Q: This site on the ribosomal silencing factor RsfS, from Candidatus Aerophobetes, mixes greasy side chains that favor burial with acidic groups and loop backbone that need polar partners. How does a nanobody satisfy both?

The target: MRISRRKRDLIPKRLIKDAIKIVEDKKAKDIVLLNLKEISTITDYFIICGGESSLHMRSIAQELEENLSKQGVTLLNPKDFMNNRWILLDFGSIVVHIFSQAGRDFYQLERLWADAGKTIVSDQ

The starting nanobody: QVQLQESGGGLVQAGGSLRLSCAASGRISSFNALGWYRQAPGKERELVATIYIKGSTKYADSVRGRFTIARDNAKNTVYLQMNSLNPEDTAVYYCNARFYHIYAPSPTDYWGQGTQVTVSS

Co-folded model of the target and the binder:
């Protein structure tokens, strides 16, 4: 379980921009960015998005890991890319959540983190 | 397991002031949010004020400018200073502490038993 191991003084806007572009290019659904800087000491942003199938969710996750790894950004949590409902990718200053529609409706992560600043990136 | 105990409630005349205290059995510095909620008879529990781990605050519109939330990490206590009270502030006031877990789907909430505040005309 990770705790306060990384510096949070500066979050490269490029990392967020690159991660969002990756999920957009993979046709992720309903992309939302949550700003957690005021309410968390362990990460700064959530990117929440949807996949249309477990295969689609896996494809998004693999592309994120491969591309961010080339930039020196490593996954901090164990891989669980075969999950049919919720794939969580902890890249430190950002955490990417990939849900099936059923998982997104059930967990309602955006509602639970309602105090975070919310930006709708894509609503399709 | 964290236990929260409210104190400082009571009867006060309109225009008066009260300070509520919430003592915690654990370290309050680790909670993502500490807050006060209230529930009047026949109404749903509503947020009054929250203080977040980084120090920012949020208030219900009905109390903004009159109430102030603060915390004292050394005493493991969160406070609600209530000024310019009016009868519509009459309610049971509850302390809440919340953890968010980035690897789990739901936060953990702890609640106190509540303290009655009654504001008479």
């Amino acid at each position: 379980m990770r705790i306060s191991r990384r510096k949070r003084d500066l979050i490269p806007k490029r990392l967020i921009k690159d991660a969002i572009k990756i999920v957009e290019d993979k046709k992720a659904k309903d992309i939302v960015l949550l700003n957690l800087k005021e309410i968390s000491t362990i990460t700064d942003y959530f990117i929440i998005c949807g996949g249309e199938s477990s295969l689609h969710m896996r494809s998004i996750a693999q592309e994120l890991e491969e591309n961010l790894s080339k930039q020196g950004v490593t996954l901090l949590n164990p891989k669980d890319f075969m999950n049919n409902r919720w794939i969580l990718l902890d890249f430190g200053s950002i955490v990417v959540h990939i849900f099936s529609q059923a998982g997104r409706d059930f967990y309602q992560l955006e509602r639970l983190w309602a105090d975070a600043g919310k930006t709708i990136v894509s609503d399709q | 397991q964290v236990q929260l105990q409210e104190s400082g409630g009571g009867l006060v005349q309109a225009g008066g002031s009260l300070r509520l205290s919430c003592a915690a059995s654990g370290r309050i510095s680790s909670f993502n949010a500490l807050g006060w909620y209230r529930q009047a008879p026949g109404k749903e529990r509503e947020l009054v004020a929250t203080i977040y781990i980084k120090g920012s605050t949020k208030y219900a519109d009905s109390v903004r400018g009159r109430f102030t939330i603060a915390r004292d990490n050394a005493k493991n206590t969160v406070y609600l200073q209530m000024n310019s009270l009016n009868p519509e502030d009459t309610a049971v006031y509850y302390c809440n502490a919340r953890f968010y877990h980035i690897y789990a789907p739901s936060p953990t909430d702890y609640w106190g038993q509540g303290t009655q505040v009654t504001v008479s005309s």

A: It divides the work. CDR1 and CDR2 hold the target loop around E38 and I39, while CDR3 covers hydrophobic residues including target F46, L88 and W113. Numbering is sequential along each chain, not by an antibody scheme. All structures and binding effects here are computed, not measured.

Q: What does P107V do in CDR3?

A: It is expected to enhance affinity, and this candidate becomes the incumbent. Valine rests against target L112, as proline does, so the contacts alone do not explain the gain.

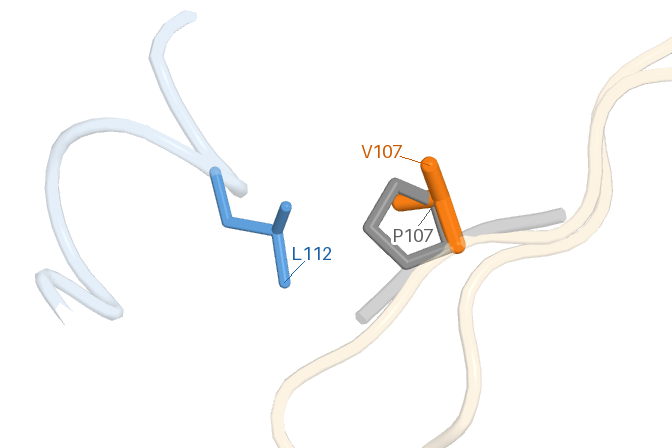
P107V beside target L112, with the old side chain gray, the new one orange and the target's residues blue. In every panel, a dashed line is a polar contact in that particular model; the text counts only contacts that most of the models share.

Q: And I53L/I102N/Y103S?

A: Predicted binding is far weaker, with no reliable placement. In the incumbent, I53 lies along target I39 to T41, I102 meets target I42, F46 and W113, and Y103 covers target L88. Small polar replacements in CDR3 probably suit that surface poorly, though no mutation is isolated.

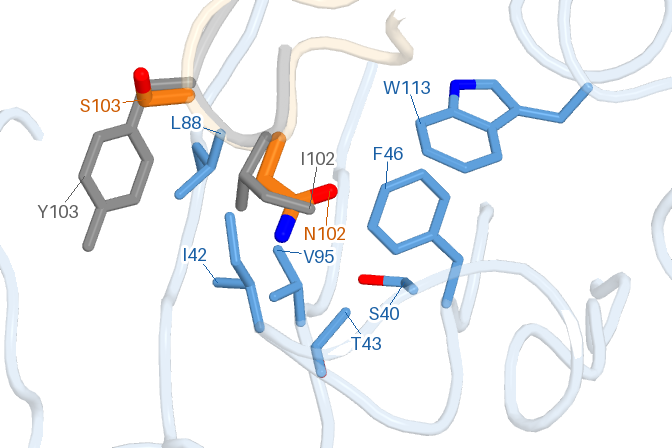
I102N/Y103S near target I42, F46 and L88.

Q: What about Y103D alone?

A: It comes out behind in the prediction. Aspartate only grazes target L88 and loses tyrosine's hydrogen bond to target D90, which it may also repel. Elsewhere, binder P105 loses target Y107, and the salt bridge to target D115 passes from binder K58 to R98.

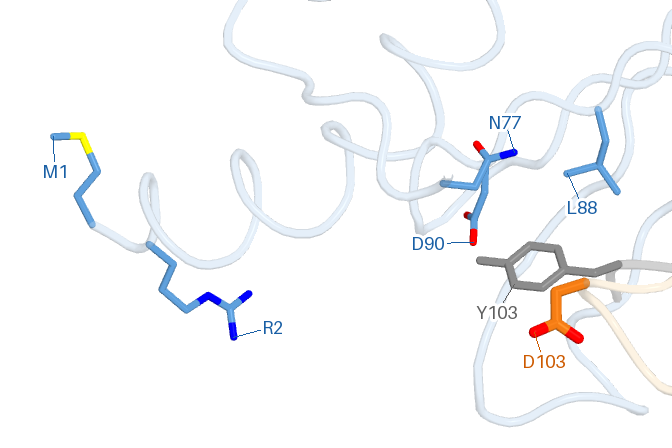
Y103D near target N77, L88 and D90.

Q: How does N32Q fare in CDR1?

A: It is expected to reduce affinity. Asparagine hydrogen-bonds to the backbone of target I39, whereas glutamine merely leans on that residue. Binder K54 also loses its backbone bond to target E38, suggesting that the extra methylene disturbs the fit along the loop.

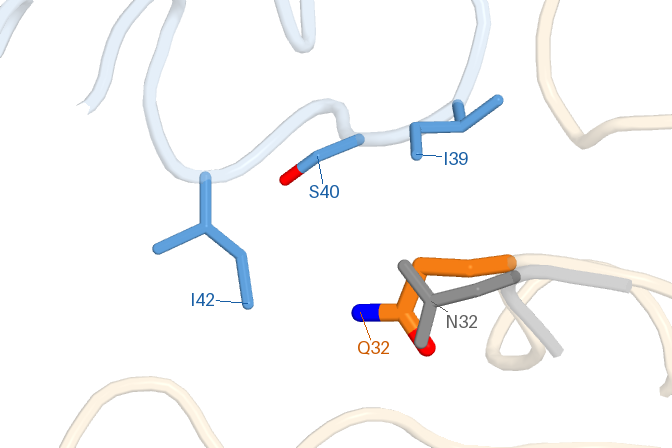
N32Q beside target I39, S40 and I42.

Q: And I53L/Y100R/Y103N?

A: This candidate is expected to be a much weaker binder, and its position is uncertain. It removes the rings that cover target W113 and L88, a plausible cause, although I53L may contribute.

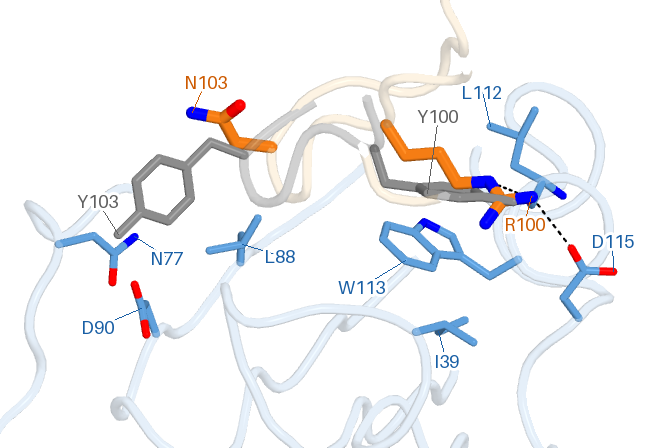
Y100R/Y103N near target L88, D90 and W113.

Q: What happens with S56P in CDR2?

A: Predicted binding is much weaker. Proline still touches target E38 but loses serine's hydrogen bond to it. With neither a hydroxyl nor a backbone NH, proline offers that acid no donor, and it may also distort CDR2.

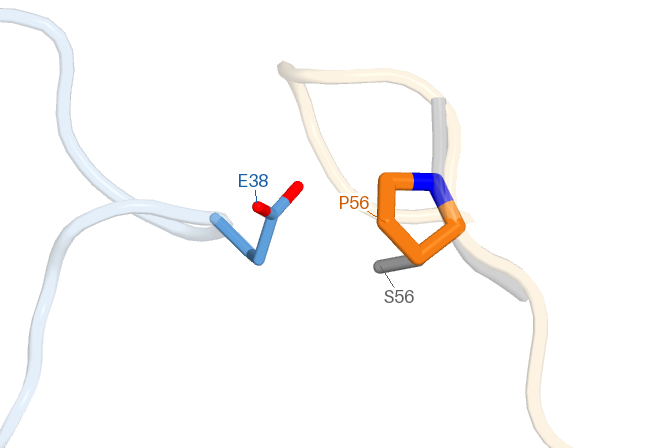
S56P beside target E38.

Q: And I102Q?

A: It is expected to be a weaker binder. Glutamine keeps target I42 and gains a hydrogen bond to target D90, but gives up target F46 and W113, and binder K58 loses its salt bridge. The new bond apparently cannot repay the lost hydrophobic contact.

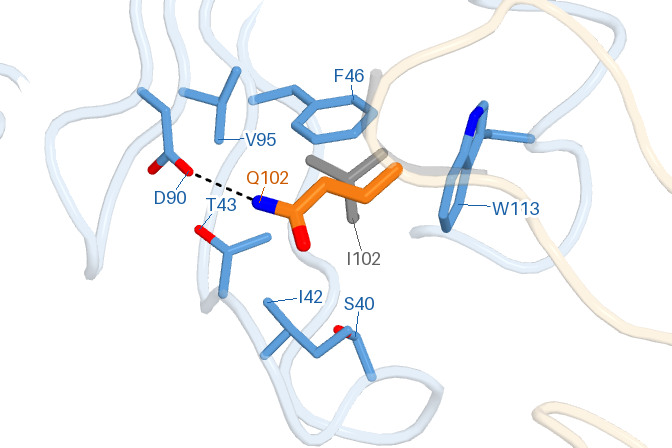
I102Q among target I42, F46, D90 and W113.

Q: What of Y100V/I102E/A104F?

A: It falls far behind in the prediction, with no dependable pose. The binder loses its ring against target W113, puts a charge where I102 meets hydrophobic residues, and adds bulk where A104 brushes target W86. Any of these could contribute.

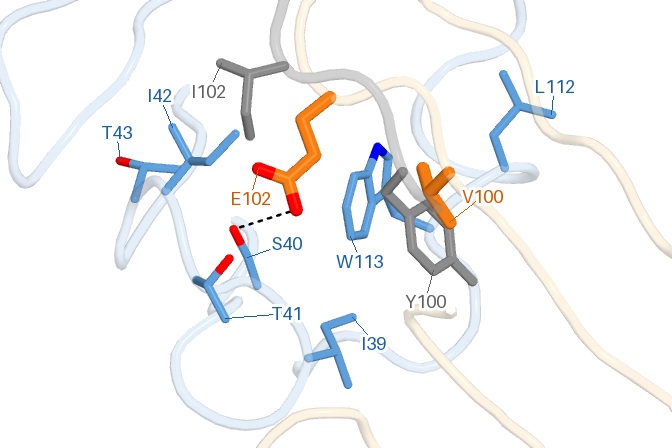
Y100V/I102E near target I42 and W113.

Q: How about S56W/I102V/P105N?

A: It is expected to reduce affinity sharply, and the complex is poorly defined. Likely costs include losing the serine that bonds to target E38, shortening I102, and replacing the proline that nestles against target W86 and Y107.

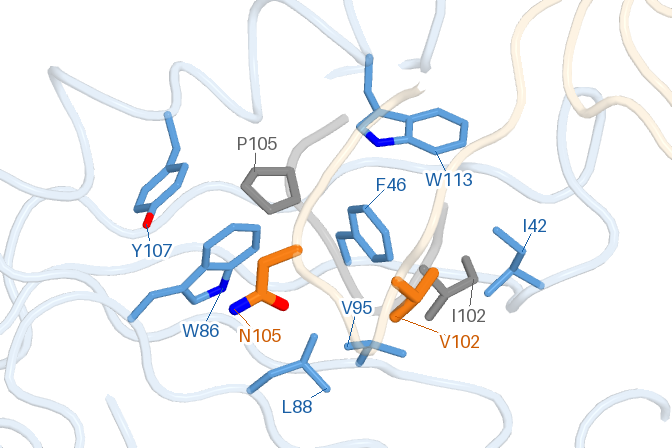
I102V/P105N near target F46, W86 and Y107.

Q: And I53F/Y100F/S106P?

A: Predicted binding is far weaker, with no trustworthy contacts to explain it. Phenylalanine at binder 53 might crowd the target loop, or proline might bend CDR3 where S106 skims target L112. Y100F retains the ring that meets target W113 in the incumbent.

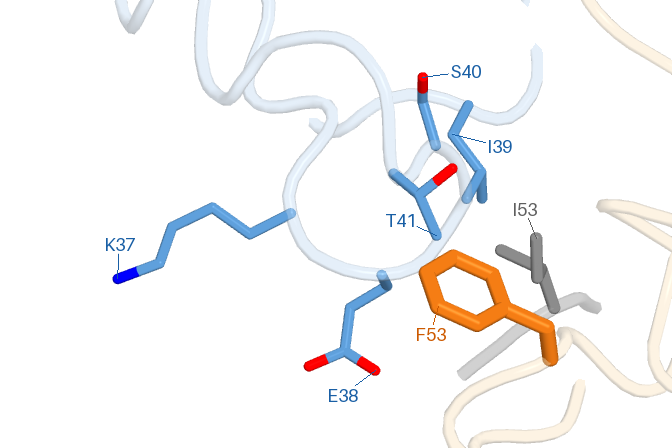
I53F beside target I39, S40 and T41.

Q: What does Y52I/K58R/S106R give?

A: A much weaker binder, by prediction. Target D115 loses both its hydrogen bond from binder Y52 and its salt bridge with K58, and both new arginines make only glancing contact. Binder I53 also leaves target S40 and T41, suggesting a looser CDR2.

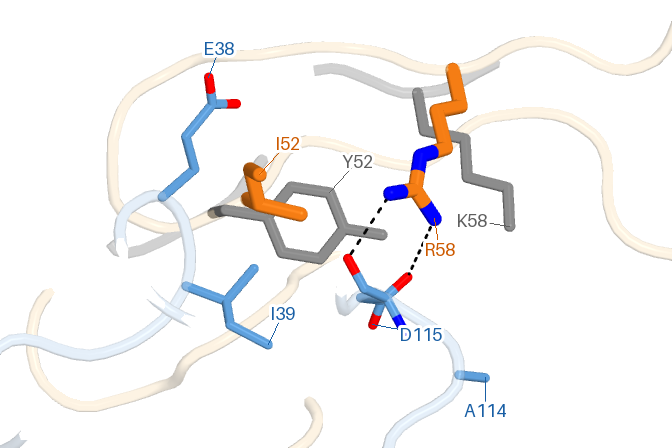
Y52I/K58R near target E38, I39 and D115.

Q: And A33V/Y52F/A104V?

A: It comes out ahead in the prediction and becomes the incumbent. V33 reaches target D115, which alanine does not steadily touch. F52 loses the hydrogen bond to that acid but adds contact with target E38, while V104 still only brushes target W86. Binder R98 replaces K58 in the salt bridge, and Y100 gains a bond to the backbone of target D115. Better enclosure of this acid may explain the gain, though no single mutation can be credited.

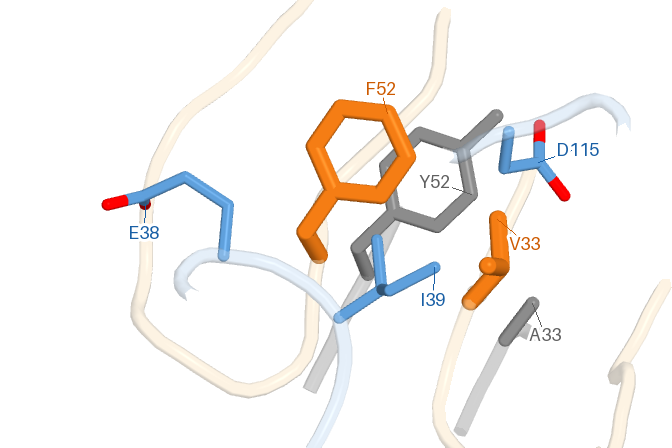
A33V/Y52F near target E38, I39 and D115.

Q: How does N32I/K54N/I102L do?

A: It is expected to reduce affinity greatly, leaving no clear binding mode. Isoleucine cannot reproduce N32's side-chain hydrogen bonding, asparagine may disturb K54's hold on target K37, E38 and T41, and leucine reshapes the contact at binder 102. Their shares cannot be separated.

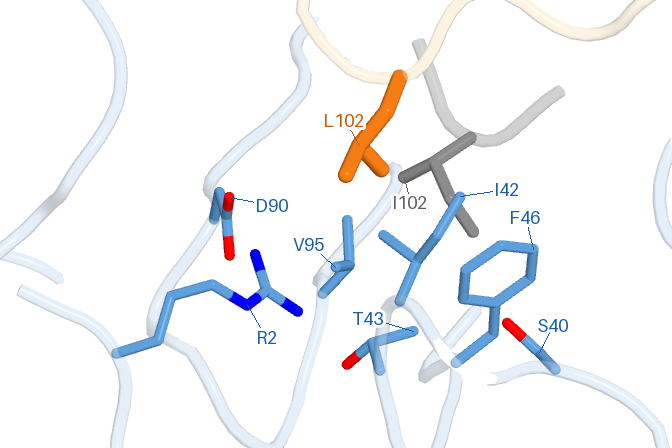
I102L among target I42, F46 and V95.

Q: And I102S/P105Y/V107Y?

A: Predicted binding is much weaker, and the placement is unreliable. Serine removes hydrophobic bulk from binder 102, while the tyrosines may be too large where proline meets target W86 and valine meets target L112.

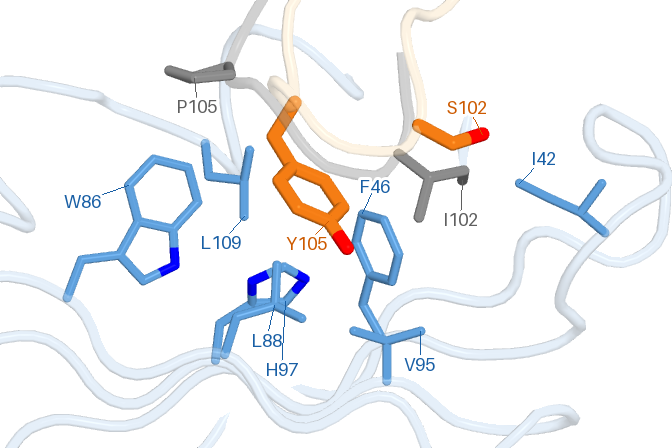
I102S/P105Y near target I42, F46 and W86.

Q: What about S56T/Y100R/I102D?

A: It lands far behind in the prediction, without a settled pose. Threonine keeps a hydroxyl for target E38, so suspicion falls more on the charges. Arginine replaces a tyrosine serving target W113 and D115, and aspartate would be costly to bury beside target F46.

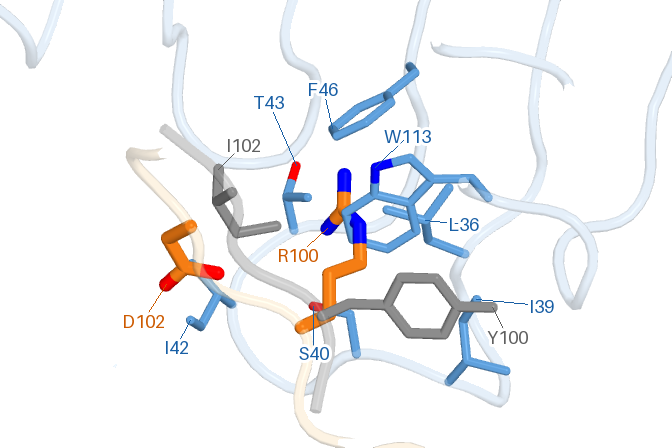
Y100R/I102D laid onto the earlier design's pose, near target I42, F46 and W113.

Q: And V33Y/I102V/Y103R?

A: This is expected to be a far weaker binder, with uncertain geometry. Arginine could in principle pair with target D90, but it sacrifices the ring on target L88. Tyrosine may crowd target D115, and valine may underfill the space at binder 102.

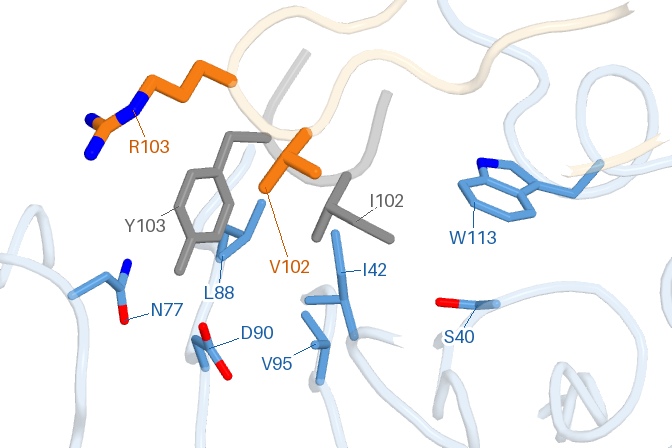
I102V/Y103R laid onto the earlier design's pose, near target I42, L88 and D90.

Q: What does F52Y/F99R/T108D do?

A: Predicted binding is stronger, making it the incumbent. The restored tyrosine touches only target I39, neither R99 nor D108 steadily contacts the target, and binder Y100 loses its bond to the backbone of target D115. The contacts do not account for this improvement.

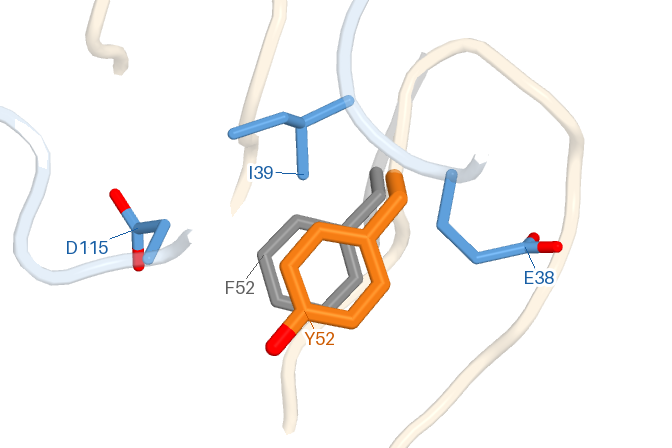
F52Y near target E38, I39 and D115.

Q: And Y52I/R98F/S106P?

A: It is expected to reduce affinity substantially, and no convincing complex emerges. Phenylalanine cannot keep R98's salt bridge to target D115. Losing the ring beside target I39 and constraining CDR3 with proline may add to the cost.

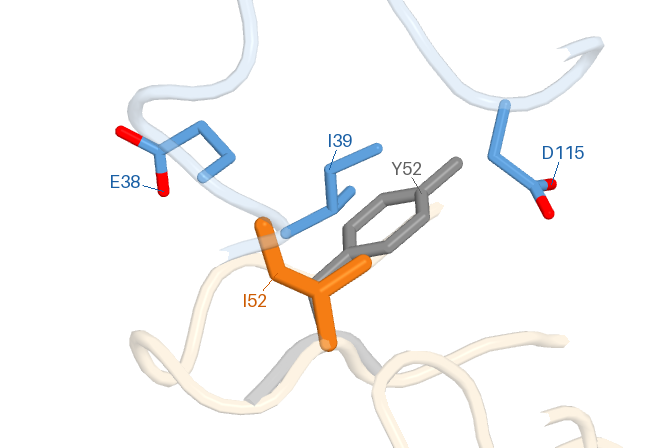
Y52I laid onto the earlier design's pose, near target E38, I39 and D115.

Q: Which candidate is best overall?

A: The one carrying A33V/F99R/A104V/P107V/T108D, with position 52 back to tyrosine. Its predicted binding is far stronger than the starting nanobody's, and its interface is modelled with confidence.

Its sequence: QVQLQESGGGLVQAGGSLRLSCAASGRISSFNVLGWYRQAPGKERELVATIYIKGSTKYADSVRGRFTIARDNAKNTVYLQMNSLNPEDTAVYYCNARRYHIYVPSVDDYWGQGTQVTVSS

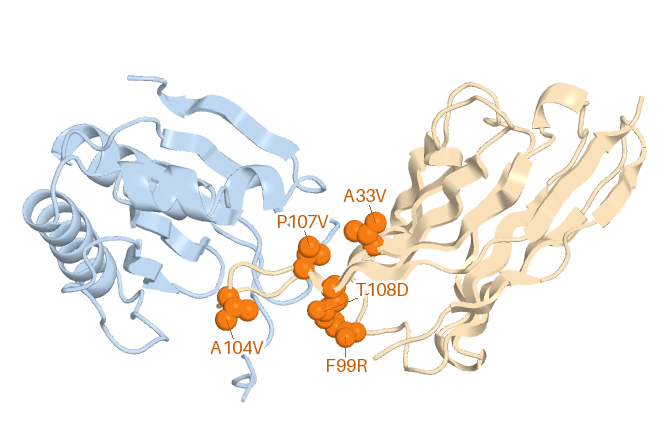
The final complex, with the target pale blue, the binder pale orange and side chains that differ from the start as orange spheres.

Q: So what does this target want from a binder?

A: Along the target's K37 to T41 loop, the predictions favor short hydrogen-bonding side chains at binder N32 and S56, supported by a ring at 52, I53's packing and K54's bonds to the backbone. On the hydrophobic surface they favor binder I102, compact P105 and V107, and tyrosines at 100 and 103, which cover nonpolar residues while bonding to target D115 and D90 respectively. Binder V33 and R98 complete the surroundings of target D115.

Single mutations argue against lengthening N32 or placing proline at 56, glutamine at 102 or aspartate at 103. Combined mutations suggest, less directly, avoiding charge at 100 or 102, isoleucine at 52, proline at 106 and large rings in place of compact contact residues.